A glutamate, paired with a binder arginine, sits beside a patch of leucines and phenylalanines on the target, an HPr-rel-A system PqqD family protein from Bacteroidota. The binder is a nanobody, which meets this site with its loops CDR1, CDR2 and CDR3.

Target sequence: MKITEDIKISDNGFVFNSRTGDSFNLNPFALELMKNIEAEKSFDQIKTEVMEKYDIDDLSFEKDFYEFCALLKHHQIVLQDNPLDFK

Starting nanobody: EVQLVESGGGLVQPGGSLRLSCAASGFFFAISDMSWVRQAPGKGLEWIGRIYNDGTTGYNPSLESLVTISRDNSKNTLYLQMNSLRAEDTATYYCARELMIYTDNPLPNLDYWGQGTTVTVSS

Predicted starting complex, target first:
Amino acid sequence: MKITEDIKISDNGFVFNSRTGDSFNLNPFALELMKNIEAEKSFDQIKTEVMEKYDIDDLSFEKDFYEFCALLKHHQIVLQDNPLDFK
Amino acid sequence: EVQLVESGGGLVQPGGSLRLSCAASGFFFAISDMSWVRQAPGKGLEWIGRIYNDGTTGYNPSLESLVTISRDNSKNTLYLQMNSLRAEDTATYYCARELMIYTDNPLPNLDYWGQGTTVTVSS
């Protein structure tokens, strides 16, 4: 899963998509996930880091991460279809 | 499934104070941002404010002096403290979960809502 080059993400979570002209905000958790995705970390690396900070189990993390990837696709921040493909 | 249950509403005199609670279940509360919204009888929805998962807050400027939002992640509970209540604060108060990707318009960002708790400010 890759973020398109048209996306600009500020340190405060503001996002601008230059291809669509849309702007969005990421909540603090979403911003953390996006920084890890920009750093090209694997799903397992991201999961490990999240589970070190939060008391969340594997299935709950997968559900939340899948939901987040669907939002990324909805806002055309990523163009990959199935989040399971990166696993 | 996601559930949000507000409590603590009731009748209060003008100038009084009230603390509302919102019990959350069915989702990972500690990473979620949350909002309070109210609706006065016969009026539209009015966003009160949000609290981020790290505890920082943002408020509707017209209400900022009257309200404080807090959370206790160990209890999966969201709070709204209201002070110096006025008759115009009579409303149904809702807690709601925020989407992780949101826009500047706060109400469309809210994907799950509680049933609401009613506050009546009357002498």

Every structure and every shift in binding here comes from computation, not measurement. Numbering runs sequentially along each chain, without an antibody scheme. Each round mutates the reference, meaning the best nanobody so far, and is compared with it.

## Round 1: D104E

Asp104 in CDR3 hydrogen-bonds to the target's Asn25. What does lengthening it with D104E do?

The variant scores about level with the reference, which stays. Glu104 only grazes Asn25, so that hydrogen bond probably contributes little.

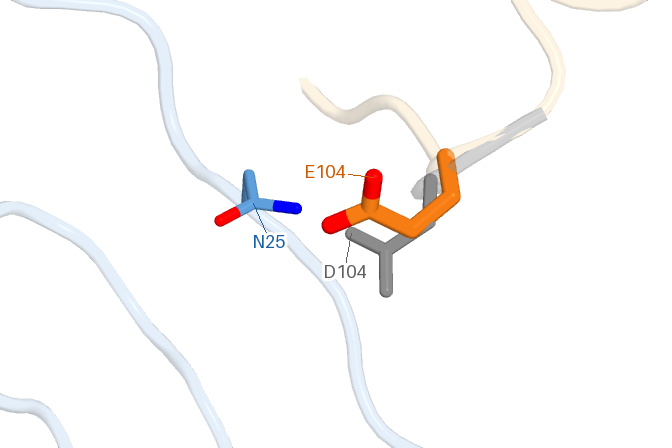
D104E beside target Asn25, with the old side chain gray, the new one orange and target residues blue. In every panel, a dashed line is a polar contact in that particular model; some don't hold up in repeat predictions, and the text doesn't count them.

## Round 2: D33N and Y102W

Asp33 in CDR1 rests against target Asn27, while Tyr102 in CDR3 lies along target Asn25, Leu26 and Asn27, pairing its backbone with that of Asn25. How do D33N and Y102W fare together?

The pair comes out behind in the prediction and is dropped. The model cannot place this variant reliably. Tryptophan may crowd the target's strand, but either mutation could be responsible.

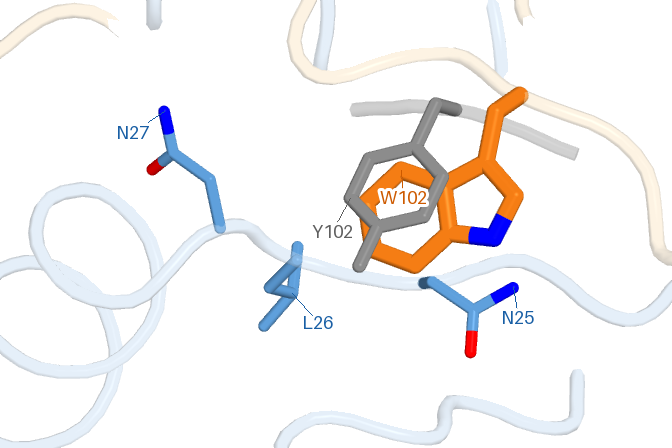
Y102W laid onto the earlier design's pose, with target Asn25, Leu26 and Asn27.

## Round 3: I101L

Ile101 in CDR3 sits in a pocket of target Phe24, Leu26, Phe68, Leu71 and His75. Does moving its branch with I101L matter?

The modelled interaction is essentially unchanged, and isoleucine stays. Leu101 trades target Phe68 for Ile77, and binder Ile31 gains a backbone hydrogen bond to target Asn27. The pocket seems to accept either isomer.

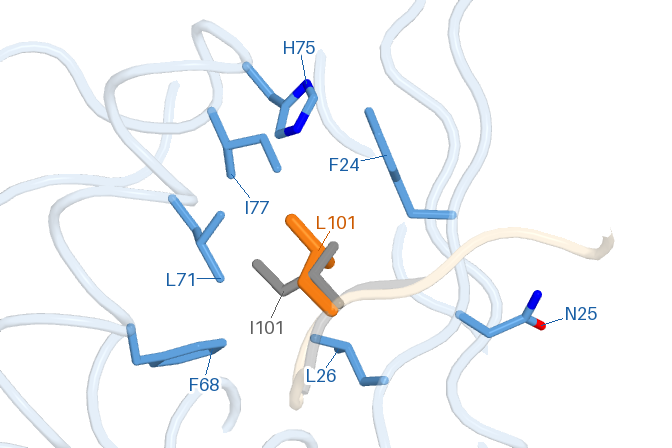
I101L among target Phe24, Leu26, Phe68, Leu71, His75 and Ile77.

## Round 4: D33G and Y52W

Binder Asp33 touches target Asn27, and Tyr52 in CDR2 touches target Pro28. What happens when D33G removes one side chain and Y52W enlarges the other?

This variant scores above the reference and replaces it. Gly33 hardly meets Asn27, but Trp52 covers both Asn27 and Pro28, and binder Asp54 also reaches Pro28. Glycine may make room for the broader ring, though neither mutation can be credited alone.

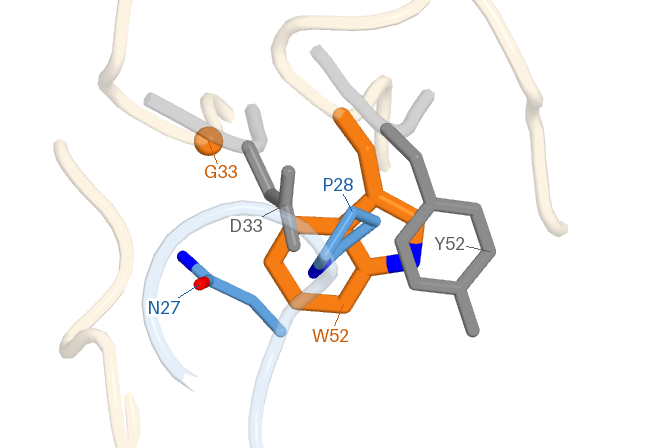
Y52W and D33G with target Asn27 and Pro28.

## Round 5: Y102T

Binder Tyr102 lies against target Asn25, Leu26 and Asn27, bonded backbone to backbone with Asn25. What follows when Y102T takes away its ring?

The modelled interaction gets stronger, and Y102T is carried forward. Thr102 gives up the packing, keeps the pairing and adds a hydrogen bond to the Asn25 backbone. A short, strand-favoring residue with a hydroxyl probably suits this strand edge.

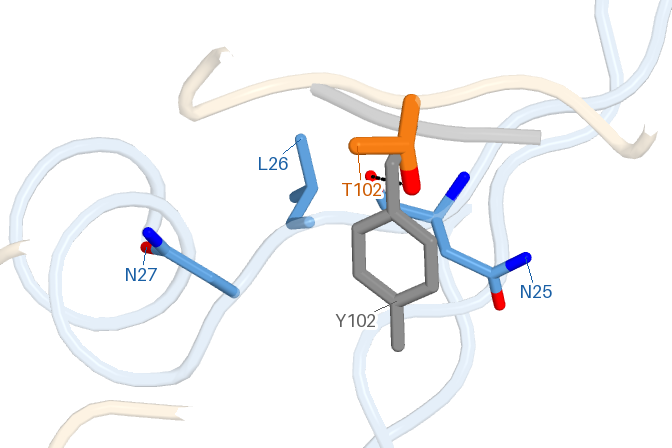
Y102T alongside target Asn25, Leu26 and Asn27.

## Round 6: W52G and M100T

Binder Trp52 now contacts target Asn25, Asn27 and Pro28. Met100 in CDR3 pairs its backbone with target Asn27 and presses against that residue, Phe29, Glu67 and Phe68. What comes of shrinking both with W52G and M100T?

By the model, the variant is far less likely to bind, so it is discarded. No dependable complex emerges. Lost nonpolar packing is a plausible cause, with each mutation's share unknown.

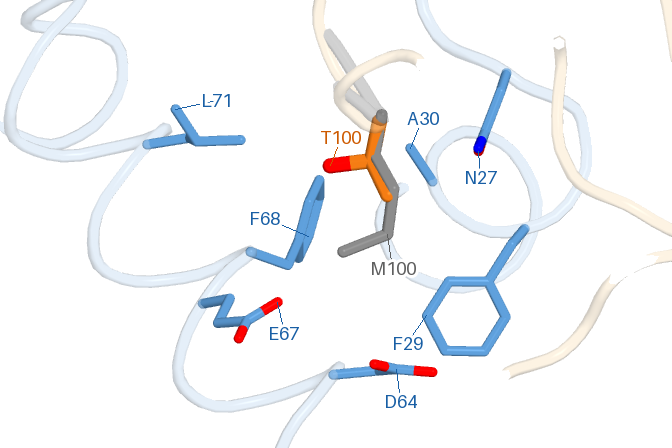
M100T near target Asn27, Phe29, Asp64, Glu67 and Phe68.

## Round 7: G33L

Binder Gly33 only brushes target Asn27. How does adding a hydrophobic side chain with G33L turn out?

It scores far below the reference, and glycine stays. The binder's placement becomes uncertain, perhaps because leucine takes up space needed by binder Trp52 or target Asn27.

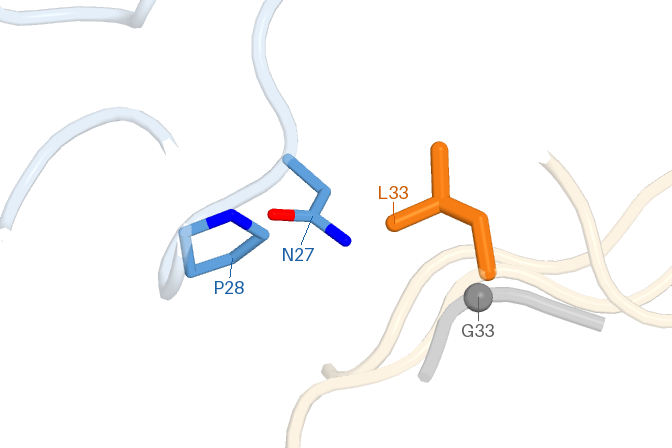
G33L next to target Asn27 and Pro28.

## Round 8: T102E

Binder Thr102 hydrogen-bonds to the backbone of target Asn25. What is the effect of T102E, which brings length and a negative charge?

The modelled interaction gets much weaker, and the reference stands. The structure is too uncertain to read, but glutamate lacks threonine's donor hydroxyl and may put a charge uncomfortably near the target's backbone oxygens.

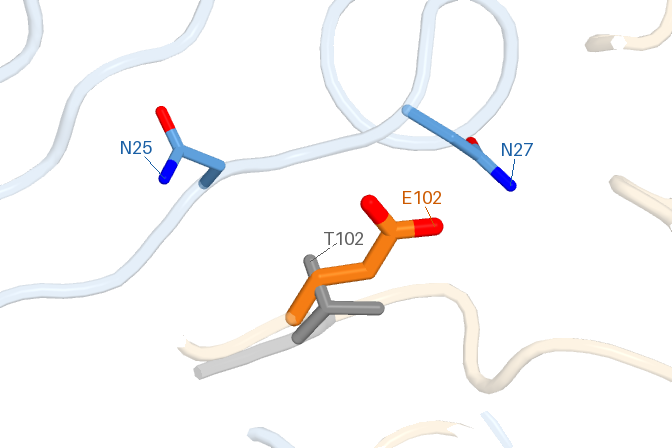
T102E with target Asn25 and Asn27.

## Round 9: I31M and I101V

Ile31 in CDR1 leans on target Phe29 and Tyr54, and binder Ile101 fills its pocket, now also touching target Leu72. Where do I31M and I101V leave the design?

They leave it far behind in the prediction, and neither is kept. The model settles on no clear arrangement. Valine may underfill the pocket, but methionine could equally be at fault.

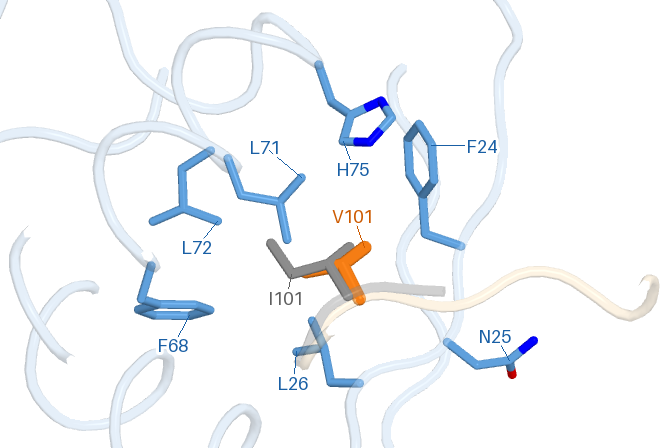
I101V among target Phe24, Leu26, Phe68, Leu71, Leu72 and His75.

## Round 10: I101M

Binder Ile101 contacts target Phe24, Leu26, Phe68, Leu71, Leu72 and His75. How does the unbranched chain of I101M compare?

It is about as likely to bind, by the model, and the reference is retained. Met101 exchanges target Phe68 for Ile77, while binder Met100 loses target Glu67. Flexibility probably lets methionine adapt to the pocket.

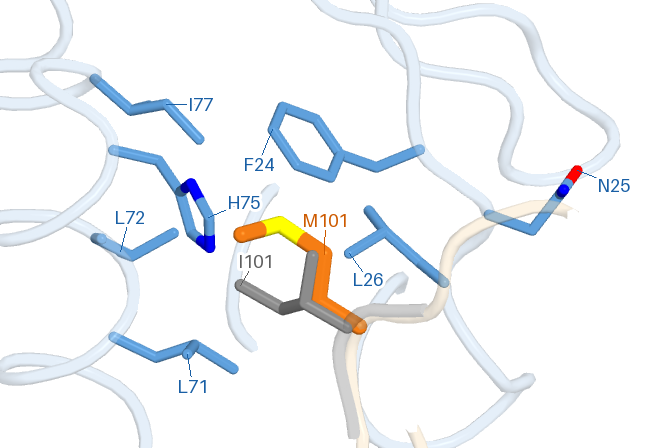
I101M with target Phe24, Leu26, Leu71, Leu72, His75 and Ile77.

## Round 11: I101Y

The pocket around binder Ile101 includes the target's aromatic Phe24, Phe68 and His75. What if I101Y adds another ring?

The variant scores far below the reference and is set aside. It cannot be positioned with confidence, possibly owing to the ring's bulk or a buried hydroxyl.

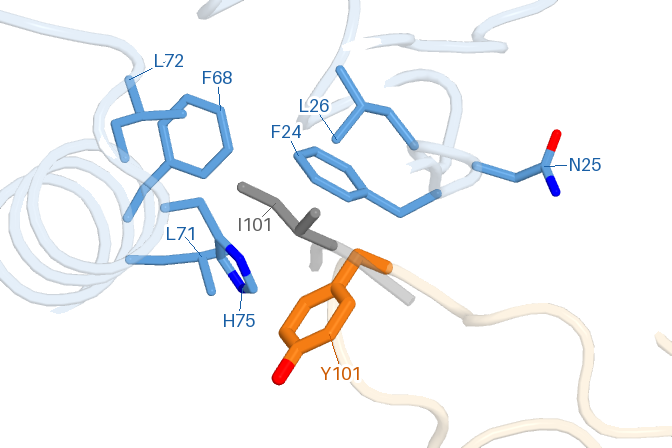
I101Y amid target Phe24, Leu26, Phe68, Leu71, Leu72 and His75.

## Round 12: I101F

Binder Ile101 still sits among the same target rings and leucines. What does I101F, a ring without a hydroxyl, do there?

Phenylalanine comes out far behind in the prediction, so isoleucine remains. Again there is no trustworthy complex. Since leucine and methionine are tolerated, the likely obstacle for both aromatics is the broad, rigid ring.

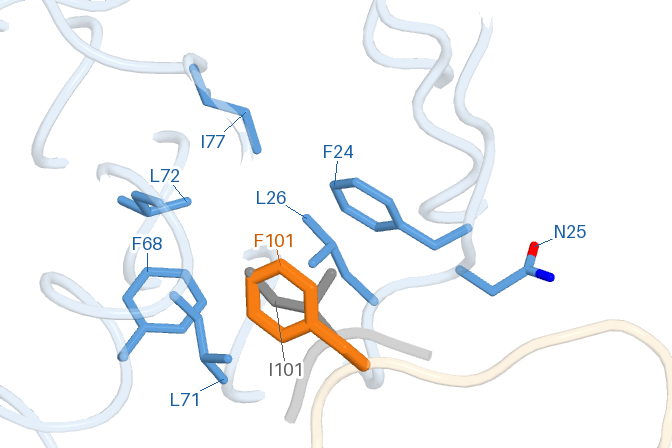
I101F amid target Phe24, Leu26, Phe68, Leu71, Leu72 and Ile77.

## Round 13: I31W

Binder Ile31 rests on target Phe29 and Tyr54. How does the larger surface of I31W perform?

The design is less likely to bind, by the model, and is not kept. Trp31 has a backbone hydrogen bond to target Asn27 and contacts Phe29, Val50, Ile56, Phe61 and Asp64, but leaves Tyr54. Binder Met100 loses target Glu67. Fitting the ring may disturb its neighbors, although the contacts alone do not explain the decline.

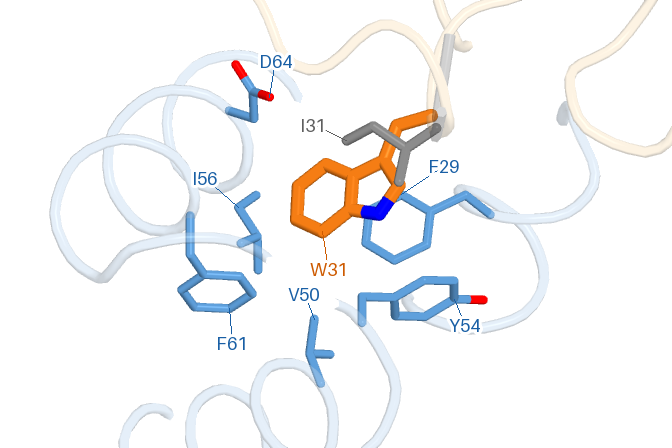
I31W with target Phe29, Val50, Tyr54, Ile56, Phe61 and Asp64.

## Round 14: F28S

Phe28 in CDR1 lies against target Asp55 and Ile56. What results when F28S makes it small and polar?

The variant comes out ahead in the prediction and becomes the reference. Ser28 hydrogen-bonds to target Asp64, although binder Met100 loses contact with target Glu67. A hydroxyl probably suits this acidic surface better than a nonpolar ring.

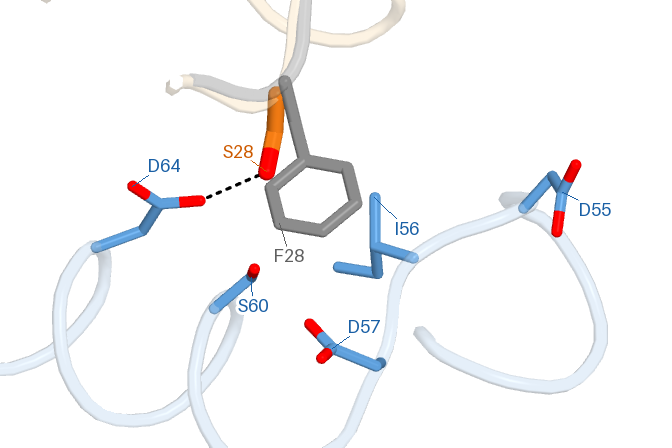
F28S near target Asp55, Ile56, Asp57, Ser60 and Asp64.

## Round 15: A30L

Ala30 in CDR1 scarcely reaches target Tyr54. Does extending it with A30L change anything?

The modelled interaction gets stronger, and A30L joins the reference. Leu30 still only skims Tyr54, while binder Met100 regains target Glu67. Leucine's own contacts do not explain the gain, which may be indirect.

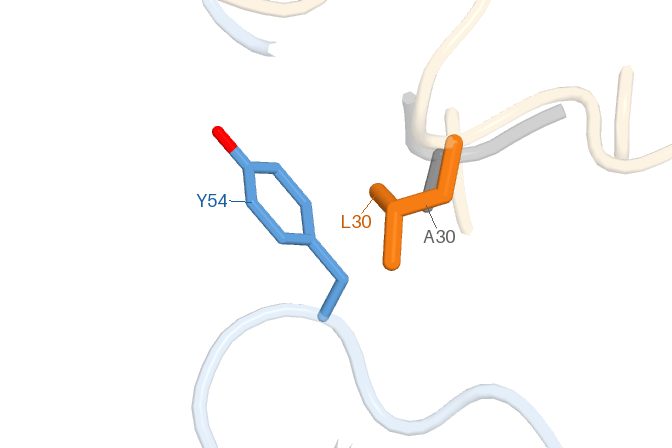
A30L beside target Tyr54.

## Round 16: T102Y

Binder Thr102 is hydrogen-bonded to the backbone of target Asn25. With CDR1 altered, how does restoring tyrosine through T102Y fare?

It scores below the reference, so threonine stays. Tyr102 keeps the backbone pairing and lies along target Asn25, Leu26 and Asn27, but lacks threonine's extra bond. Binder Met100 gains packing against target Asn27 and loses Asp64, binder Ile31 loses its bond to Asn27, and binder Asn53 leaves target Pro28. The ring may nudge the surrounding loops out of place.

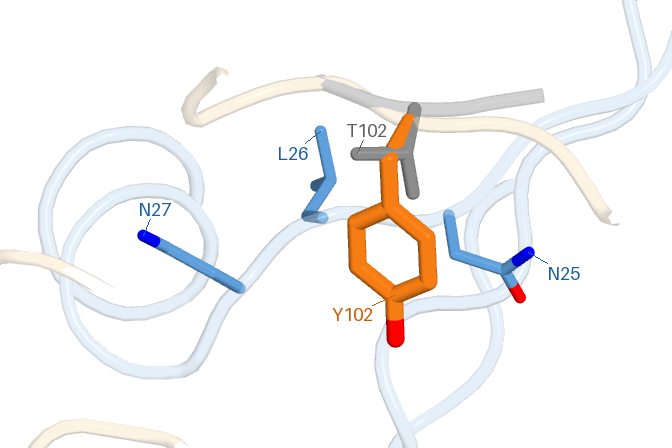
T102Y alongside target Asn25, Leu26 and Asn27.

## What the predictions favor

The best design comes from round 15. It carries F28S, A30L, D33G, Y52W and Y102T, scores far above the start and has a confidently predicted interface.

Final nanobody: EVQLVESGGGLVQPGGSLRLSCAASGFSFLISGMSWVRQAPGKGLEWIGRIWNDGTTGYNPSLESLVTISRDNSKNTLYLQMNSLRAEDTATYYCARELMITTDNPLPNLDYWGQGTTVTVSS

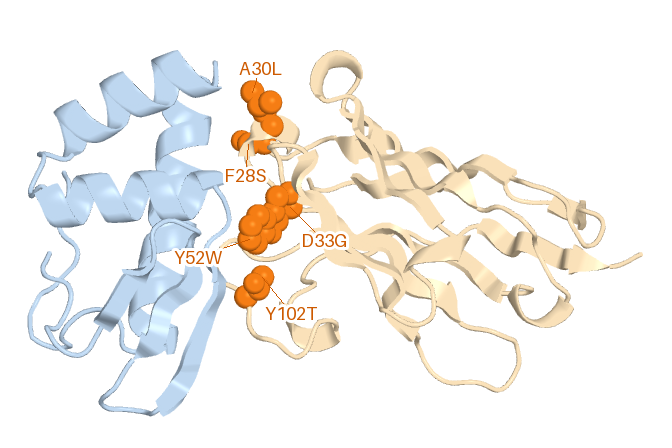
The final complex, with the target pale blue, the binder pale orange and side chains that differ from the start as orange spheres.

The predictions favor a CDR3 whose backbone pairs with target Asn25 and Asn27. Along it, binder Met100 packs against target Phe29 and Phe68, position 101 fills the pocket with isoleucine, leucine or methionine, and Thr102 offers a small hydrogen-bonding side chain. Binder Arg97, never varied, forms the salt bridge with target Glu67.

In the other binder loops, they favor Trp52 over target Pro28 together with glycine at 33, serine at 28 facing target Asp64, isoleucine at 31 and leucine at 30. They disfavor aromatic rings at 101, tyrosine or glutamate at 102, leucine at 33, tryptophan at 31, and shrinking 52 and 100 together.